# Fitting a minibinder to archaeal RNA polymerase subunit F

This site on archaeal DNA-directed RNA polymerase subunit F mixes hydrophobic side chains with charged ones of both signs. A binder has to cover the nonpolar surface while leaving those charges either solvated or paired. All structures and binding effects here are computed rather than measured, so they may be mistaken.

Target sequence: MVITEETPITMAEVAALAGDSDREKEIKVFIKKFVKMDAKKAKEMSDELKALDLIKLKDAYIVKIVDFMPEDASELNKVVSEVSLDQEEINKILDVVKKY

Starting minibinder, 85 residues: SRKKVIMLKALKDHMLLKVKKLAGKNGKLLVEFVEAVNKIFGGPNEELLKQGKKVAKTADKKELKKLLKMMKKFMEKYIQRVKNQ

Computed backbone of the complex, before any changes:
């Protein structure tokens, strides 16, 4: 994985990058408590979202969707606030998220 | 390191989104969330914790907006210190 300041990463990737300092252990504790997605499922959901082939759904938004797992259109619009998704696009994205 | 800055920026973005979702739904969990922010980003920050508790009790939109600004500033200050090392 190539990582830059502008590269979006998932919370599973954050946990993998965290080392062993007390502070970094707290990052792992946070992720375990508040983020339910393991790395394999995160990749599977990411791949399914990419496969929708939606022009507006950039990689950065896919990362945010996988991490947040929006349950409805209101939550999804907050995650992808910089684009305007139509009803069909919203439904396709939410249908993928529901599987996980 | 550069890897650590990228990791912390991603964590910050996630946490700011998540706190919006927690506000008004689960006050105890919101306070625990703010405690985690303190532990991760160089706390203690007593003012941040006080504001988190206020939001947890009231679910007030104005107080949530203030909490978000405080959290963002706190996290960004820590990330800049890490970047400068």
């Amino acid at each position: 994985m190539v990582i830059t300041e502008e590269t979006p990463i998932t919370m599973a990737e954050v946990a993998a990058l965290a080392g062993d300092s007390d502070r970094e252990k707290e990052i792992k504790v946070f992720i375990k408590k508040f983020v339910k997605m393991d790395a394999k499922k995160a990749k599977e959901m990411s791949d399914e979202l990419k496969a929708l082939d939606l022009i507006k759904l950039k990689d950065a938004y896919i990362v945010k969707i996988v991490d947040f797992m929006p349950e409805d259109a209101s939550e999804l619009n907050k995650v992808v606030s910089e684009v305007s998704l139509d009803q069909e696009e919203i439904n396709k994205i939410l249908d993928v998220v529901k599987k996980y | 390191s550069r890897k650590k800055v990228i990791m912390l920026k991603a964590l910050k973005d996630h946490m700011l989104l998540k706190v919006k979702k927690l506000a008004g739904k689960n006050g105890k969990l919101l306070v625990e969330f703010v405690e985690a922010v303190n532990k991760i980003f160089g706390g203690p920050n007593e003012e941040l914790l006080k504001q988190g508790k206020k939001v947890a009790k009231t679910a007030d939109k104005k107080e949530l907006k203030k909490l978000l600004k405080m959290m963002k500033k706190f996290m960004e200050k820590y990330i800049q210190r890490v970047k400068n090392q």

At the start, helix 1 of the binder lies across target V14, I27, F30 and F68, helix 2 follows the stretch from target R23 to F34, and helix 4 also reaches R23. Each variant is made from the best design so far, the incumbent, and compared with it.

## M7->F and K18->D

With M7->F and K18->D, predicted binding is weaker. Binder M7 rests against target V14, L17, A18 and I27, whereas phenylalanine trades L17 and A18 for E24. The short aspartate loses the hydrogen bond from binder K18 to the backbone of target F34. Either mutation could be responsible, and neither is kept.

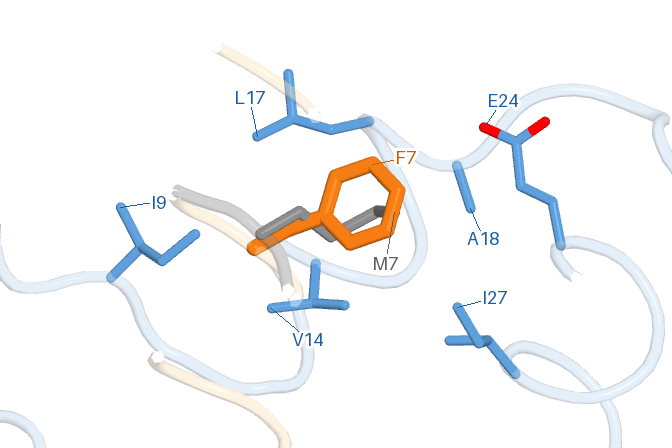
M7->F, with the old side chain in gray, the new one in orange, and target residues including V14, L17, A18 and I27 in blue. Dashes in these pictures mark polar contacts in a single prediction; the text goes by what most predictions agree on, which may be fewer bonds.

## I6->L and F33->W

I6->L and F33->W leave computed binding about level, so the start remains the incumbent. Leucine settles onto target T7 and I9, which isoleucine only grazes, and tryptophan covers target F30 and F34 just as phenylalanine does. Binder H14 and K18 lose contacts nearby, which may offset the added packing.

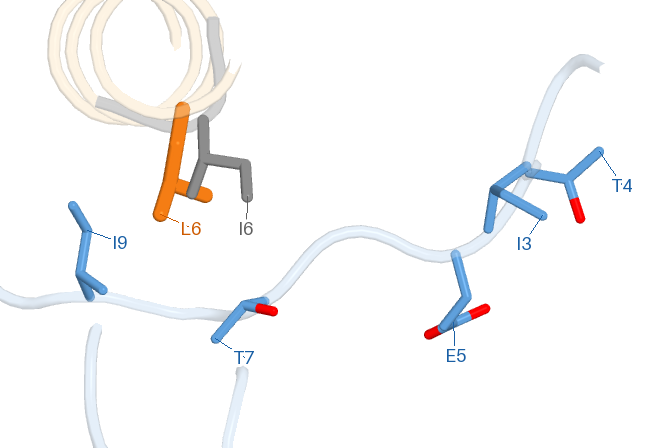
I6->L beside target E5, T7 and I9.

## L29->V

L29->V is predicted to be tolerated, without a gain that would carry it forward. Valine still reaches target F34, so leucine's extra carbon seems dispensable.

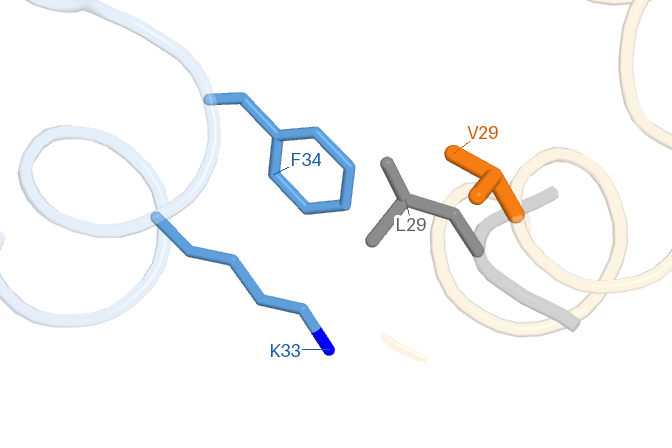
L29->V next to target K33 and F34.

## K39->E

K39->E comes out behind in the prediction and is dropped. The lysine lies along target E26 and makes a backbone hydrogen bond to target R23. Glutamate loses both interactions and puts a negative charge near E26, making repulsion a likely cause.

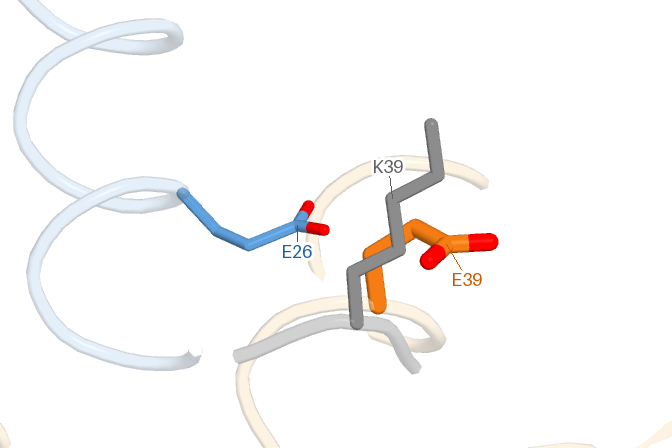
K39->E alongside target E26.

## K4->E and Y78->E

K4->E with Y78->E is predicted to be advantageous, and this variant becomes the incumbent. Before the change, binder K4 hardly meets the target, while binder Y78 leans on target R23 and hydrogen-bonds to it. Afterwards, both glutamates form salt bridges with that arginine, whose guanidinium group can engage more than one carboxylate. Binder K3 also picks up target E24 and the backbone of target L17. Better charge pairing is a plausible explanation, though neither mutation can be credited alone.

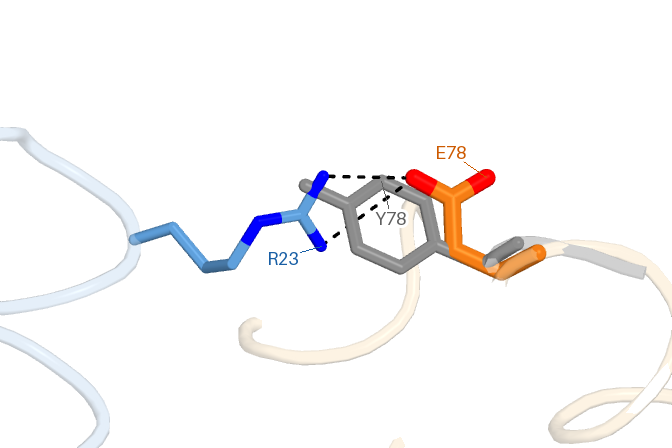
Y78->E with target R23.

## K3->H, L8->K, A10->S and L11->G

When K3->H, L8->K, A10->S and L11->G are combined, computed binding goes down sharply. The binder adopts a different pose, and none of these positions holds a steady contact. In the incumbent, which stays, K3 engages target L17 and E24, L8 meets target R23, A10 meets target I9, and L11 sits among target M11, V14, I27 and F30. Glycine removes that last side chain and tends to destabilize helices, so it is a natural suspect, but its effect is not isolated.

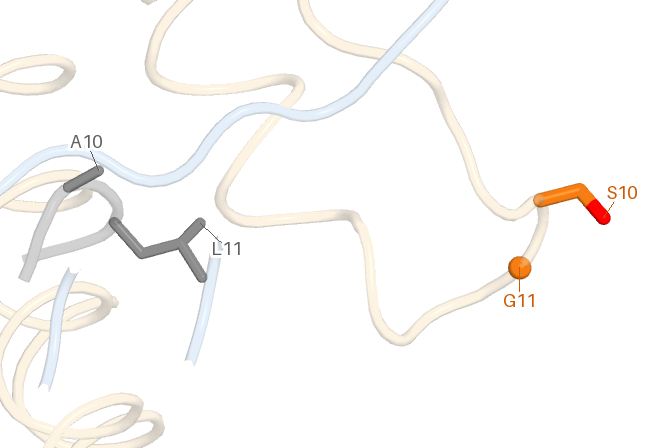
L11->G and A10->S, with the old binder superimposed on the new pose.

## L11->Y and A36->F

L11->Y with A36->F makes little difference to predicted binding, and the incumbent stands. Of leucine's hydrophobic partners, tyrosine retains only target F30. Meanwhile, phenylalanine extends from helix 2 onto target V29, F30 and F34, where alanine makes scant contact. A gain on one helix may be paying for a loss on the other.

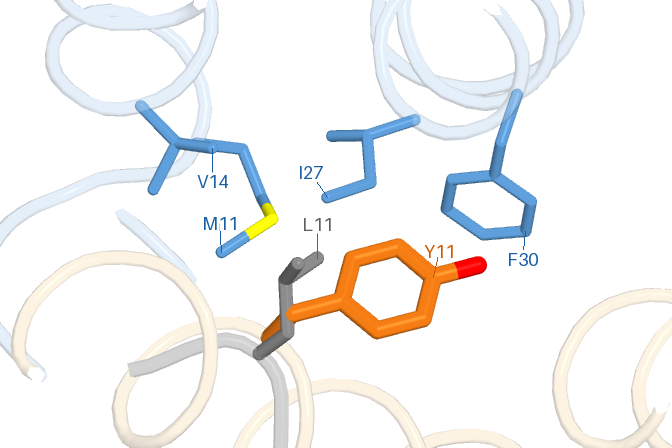
L11->Y amid target M11, V14, I27 and F30.

## V5->I

V5->I is neutral in the prediction and is not retained. Both side chains lie against target E5, a charged partner that presumably offers little reward for another carbon.

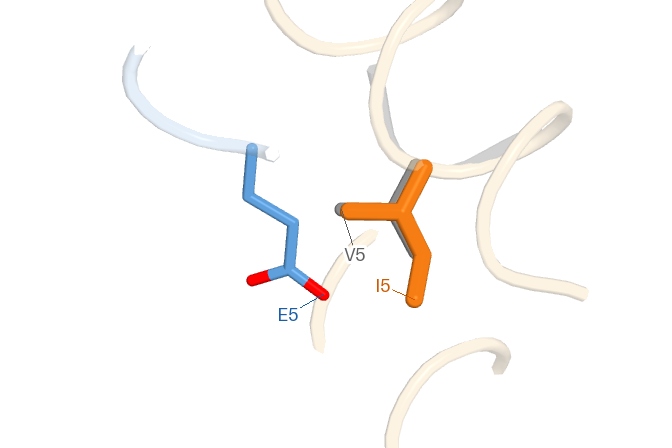
V5->I near target E5.

## L17->F

L17->F makes predicted binding much stronger and gives a new incumbent. The binder's leucine touches only target F68, while phenylalanine also reaches target K78 and V79. Its broad ring probably fits this patch of aromatic and aliphatic surface better. Some benefit may be indirect, since binder H14 gains a hydrogen bond to target D67, binder K9 pairs with target E6, and binder K18 moves into contact with target F68.

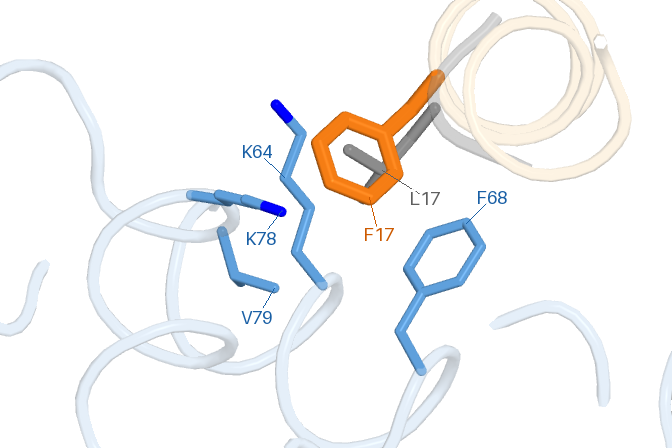
L17->F among target K64, F68, K78 and V79.

## K21->M

After K21->M, computed binding is essentially unchanged, and the incumbent keeps its lysine. That side chain rests on target F68, whereas methionine rests on target K78, apparently an even exchange.

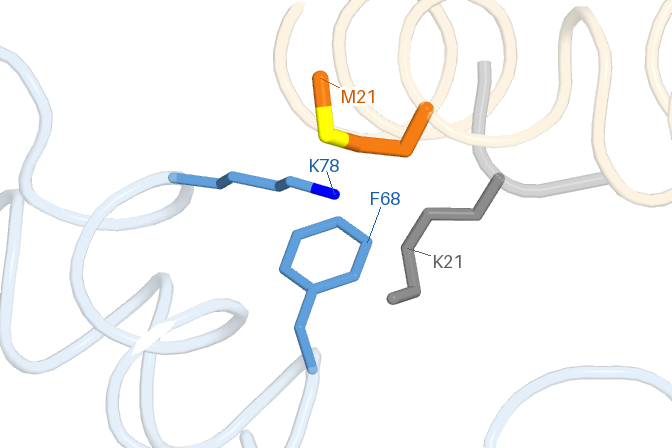
K21->M with target F68 and K78.

## I6->H, K18->Q, K21->M and F33->V

Together, I6->H, K18->Q, K21->M and F33->V come out ahead in the prediction, and all are carried forward. Binder position 6 shifts from target I3, T4 and E5 to T7 and I9, with histidine hydrogen-bonding to the T7 backbone. Glutamine keeps lysine's contact with target F68 but lacks its bond to the F34 backbone. Methionine again moves to target K78, and valine still touches target F30 and F34.

The histidine's bond to a loop backbone is an attractive explanation, particularly as K21->M alone is neutral, but the gain can only be assigned to the set.

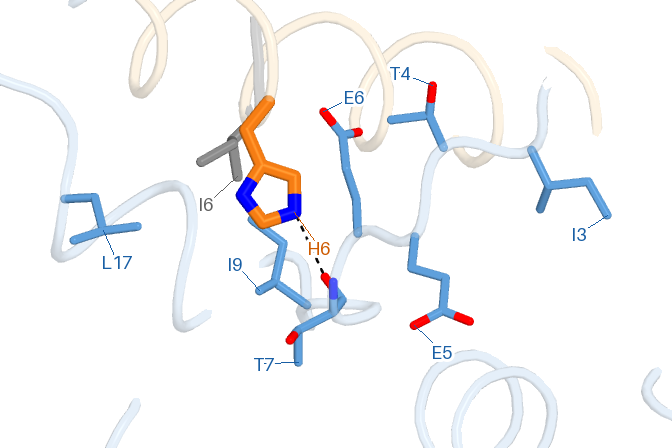
I6->H along the target segment that includes I3, E5, T7 and I9.

## R2->K, H14->F, F17->L and V82->L

The combination of R2->K, H14->F, F17->L and V82->L is predicted to be tolerated but does not displace the incumbent. Binder positions 2 and 82 have little or no contact either way. Leucine at 17 gives up target V79. Phenylalanine at 14 loses the hydrogen bond to target D67 but adds target F34 and V35. Given the large effect of L17->F, a tie is surprising, and the wider packing at 14 may be compensating.

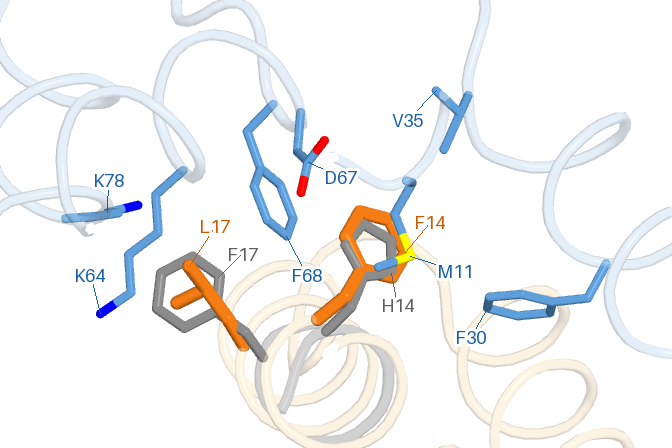
H14->F and F17->L facing target M11, F30, V35, K64, D67 and F68.

## H14->T

H14->T is predicted to be damaging, so histidine stays. It spans target M11, F30, D67 and F68 and hydrogen-bonds to D67, while threonine retains only M11. Although also polar, threonine seems too short to bridge these surfaces.

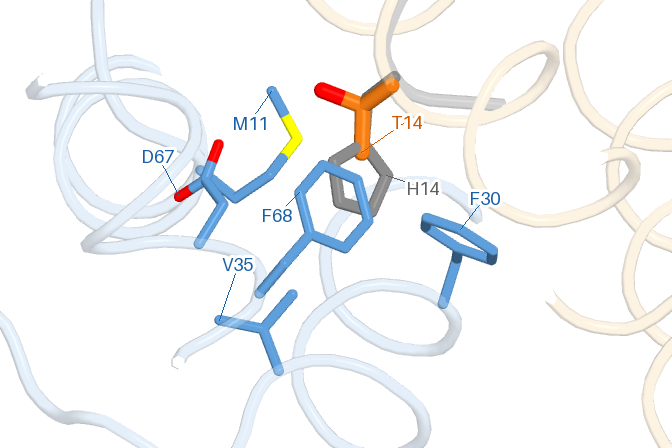
H14->T surrounded by target M11, F30, V35, D67 and F68.

## I40->E

With I40->E, predicted binding is far weaker, and the variant is discarded. Isoleucine nestles against target R23, E26 and I27 and makes a backbone hydrogen bond to R23. Glutamate keeps only the packing with I27 and brings its charge close to E26. Lost packing and repulsion probably both contribute, the latter echoing K39->E next door.

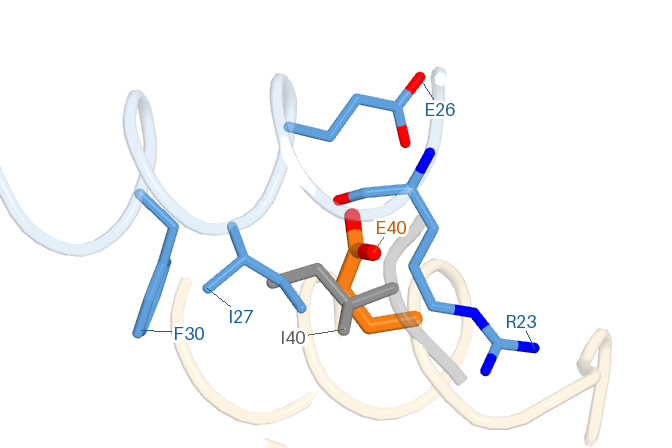
I40->E beside target R23, E26, I27 and F30.

## H14->F, M15->F, E35->K and R81->K

For H14->F, M15->F, E35->K and R81->K, computed binding goes down, leaving the incumbent in place. This time phenylalanine at 14 loses target F68 as well as the D67 hydrogen bond, and gains nothing. Binder position 15 still meets target F30, but binder L11 and V33 lose it, perhaps crowded by the new rings. Neither lysine has a steady partner, and removing binder R81 from beside the like-charged target R23 does not rescue the set.

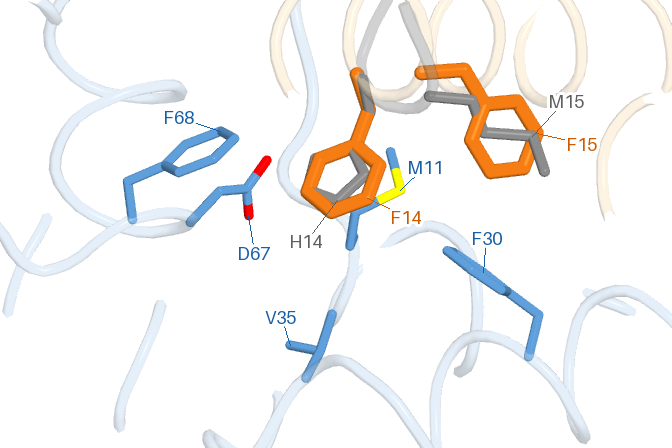
H14->F and M15->F with target M11, F30, D67 and F68.

## L22->R

L22->R ties with the incumbent in the prediction and is not adopted. Arginine lies against target F34, which leucine merely brushes, while the salt bridge from binder K9 to target E6 disappears elsewhere. The position seems permissive.

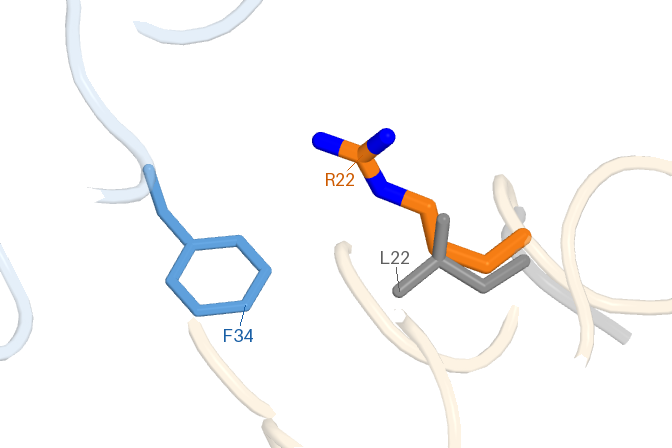
L22->R near target F34.

## K3->V, M7->Y, F17->Y and I40->N

The variant carrying K3->V, M7->Y, F17->Y and I40->N comes out far behind in the prediction. Both tyrosines preserve the existing packing and add hydrogen bonds, from position 7 to target E24 and from 17 to the backbone of target V79. However, valine loses the bond from binder K3 to the target L17 backbone, and asparagine lets go of target R23 and E26, keeping only I27. A penalty for polarity at 40 would agree with I40->E, although the other mutations may share the blame.

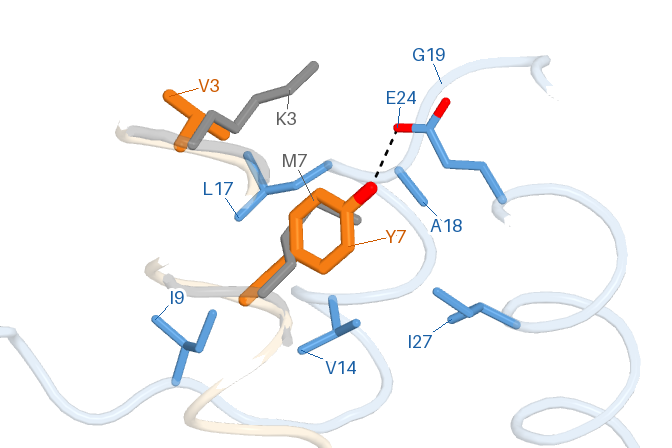
M7->Y and K3->V with target residues including V14, L17, A18 and E24.

## The resulting design

The best design overall is the incumbent formed by I6->H, K18->Q, K21->M and F33->V, which also inherits K4->E, Y78->E and L17->F. Its predicted binding is much stronger than that of the start, and its interface is modelled with confidence.

Final sequence: SRKEVHMLKALKDHMLFQVKMLAGKNGKLLVEVVEAVNKIFGGPNEELLKQGKKVAKTADKKELKKLLKMMKKFMEKEIQRVKNQ

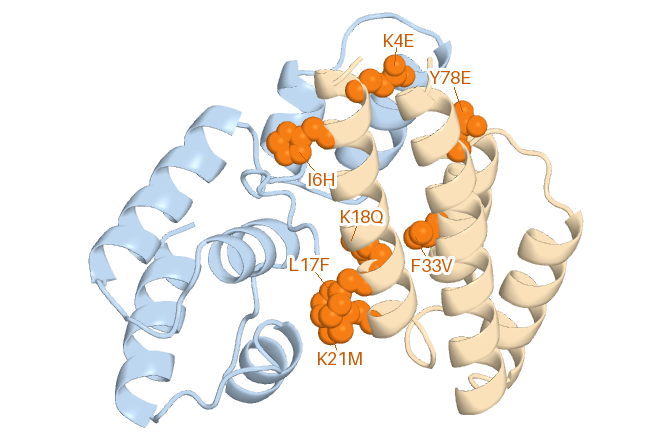
The final complex, with the target in pale blue, the binder in pale orange, and side chains that differ from the start as orange spheres.

## What this target wants from a binder

The predictions favor a hydrophobic face with enough reach on both main helices. The clearest cases are binder F17 against target F68 and V79, and binder I40 against target R23, E26 and I27. Binder position 14 appears to need a ring-sized side chain. Histidine supplies both packing and a hydrogen bond to target D67, whereas phenylalanine, seen only in combinations, gives mixed results. Binder M7, A10 and L11 extend the nonpolar face, though their individual contributions are unresolved.

Around that face, the predictions favor complementary polar groups, with glutamates at binder 4 and 78 beside target R23, and possibly histidine at 6 against the backbone of target T7. Binder positions 5, 21, 22, 29 and 33 accept the replacements tried.

The changes to avoid, by the same predictions, are acids at binder 39 or 40 near target E26, a short side chain at 14, and wholesale stripping of the contacts along helix 1. Extra hydrogen bonds are no guarantee of better computed binding when hydrophobic packing is lost elsewhere.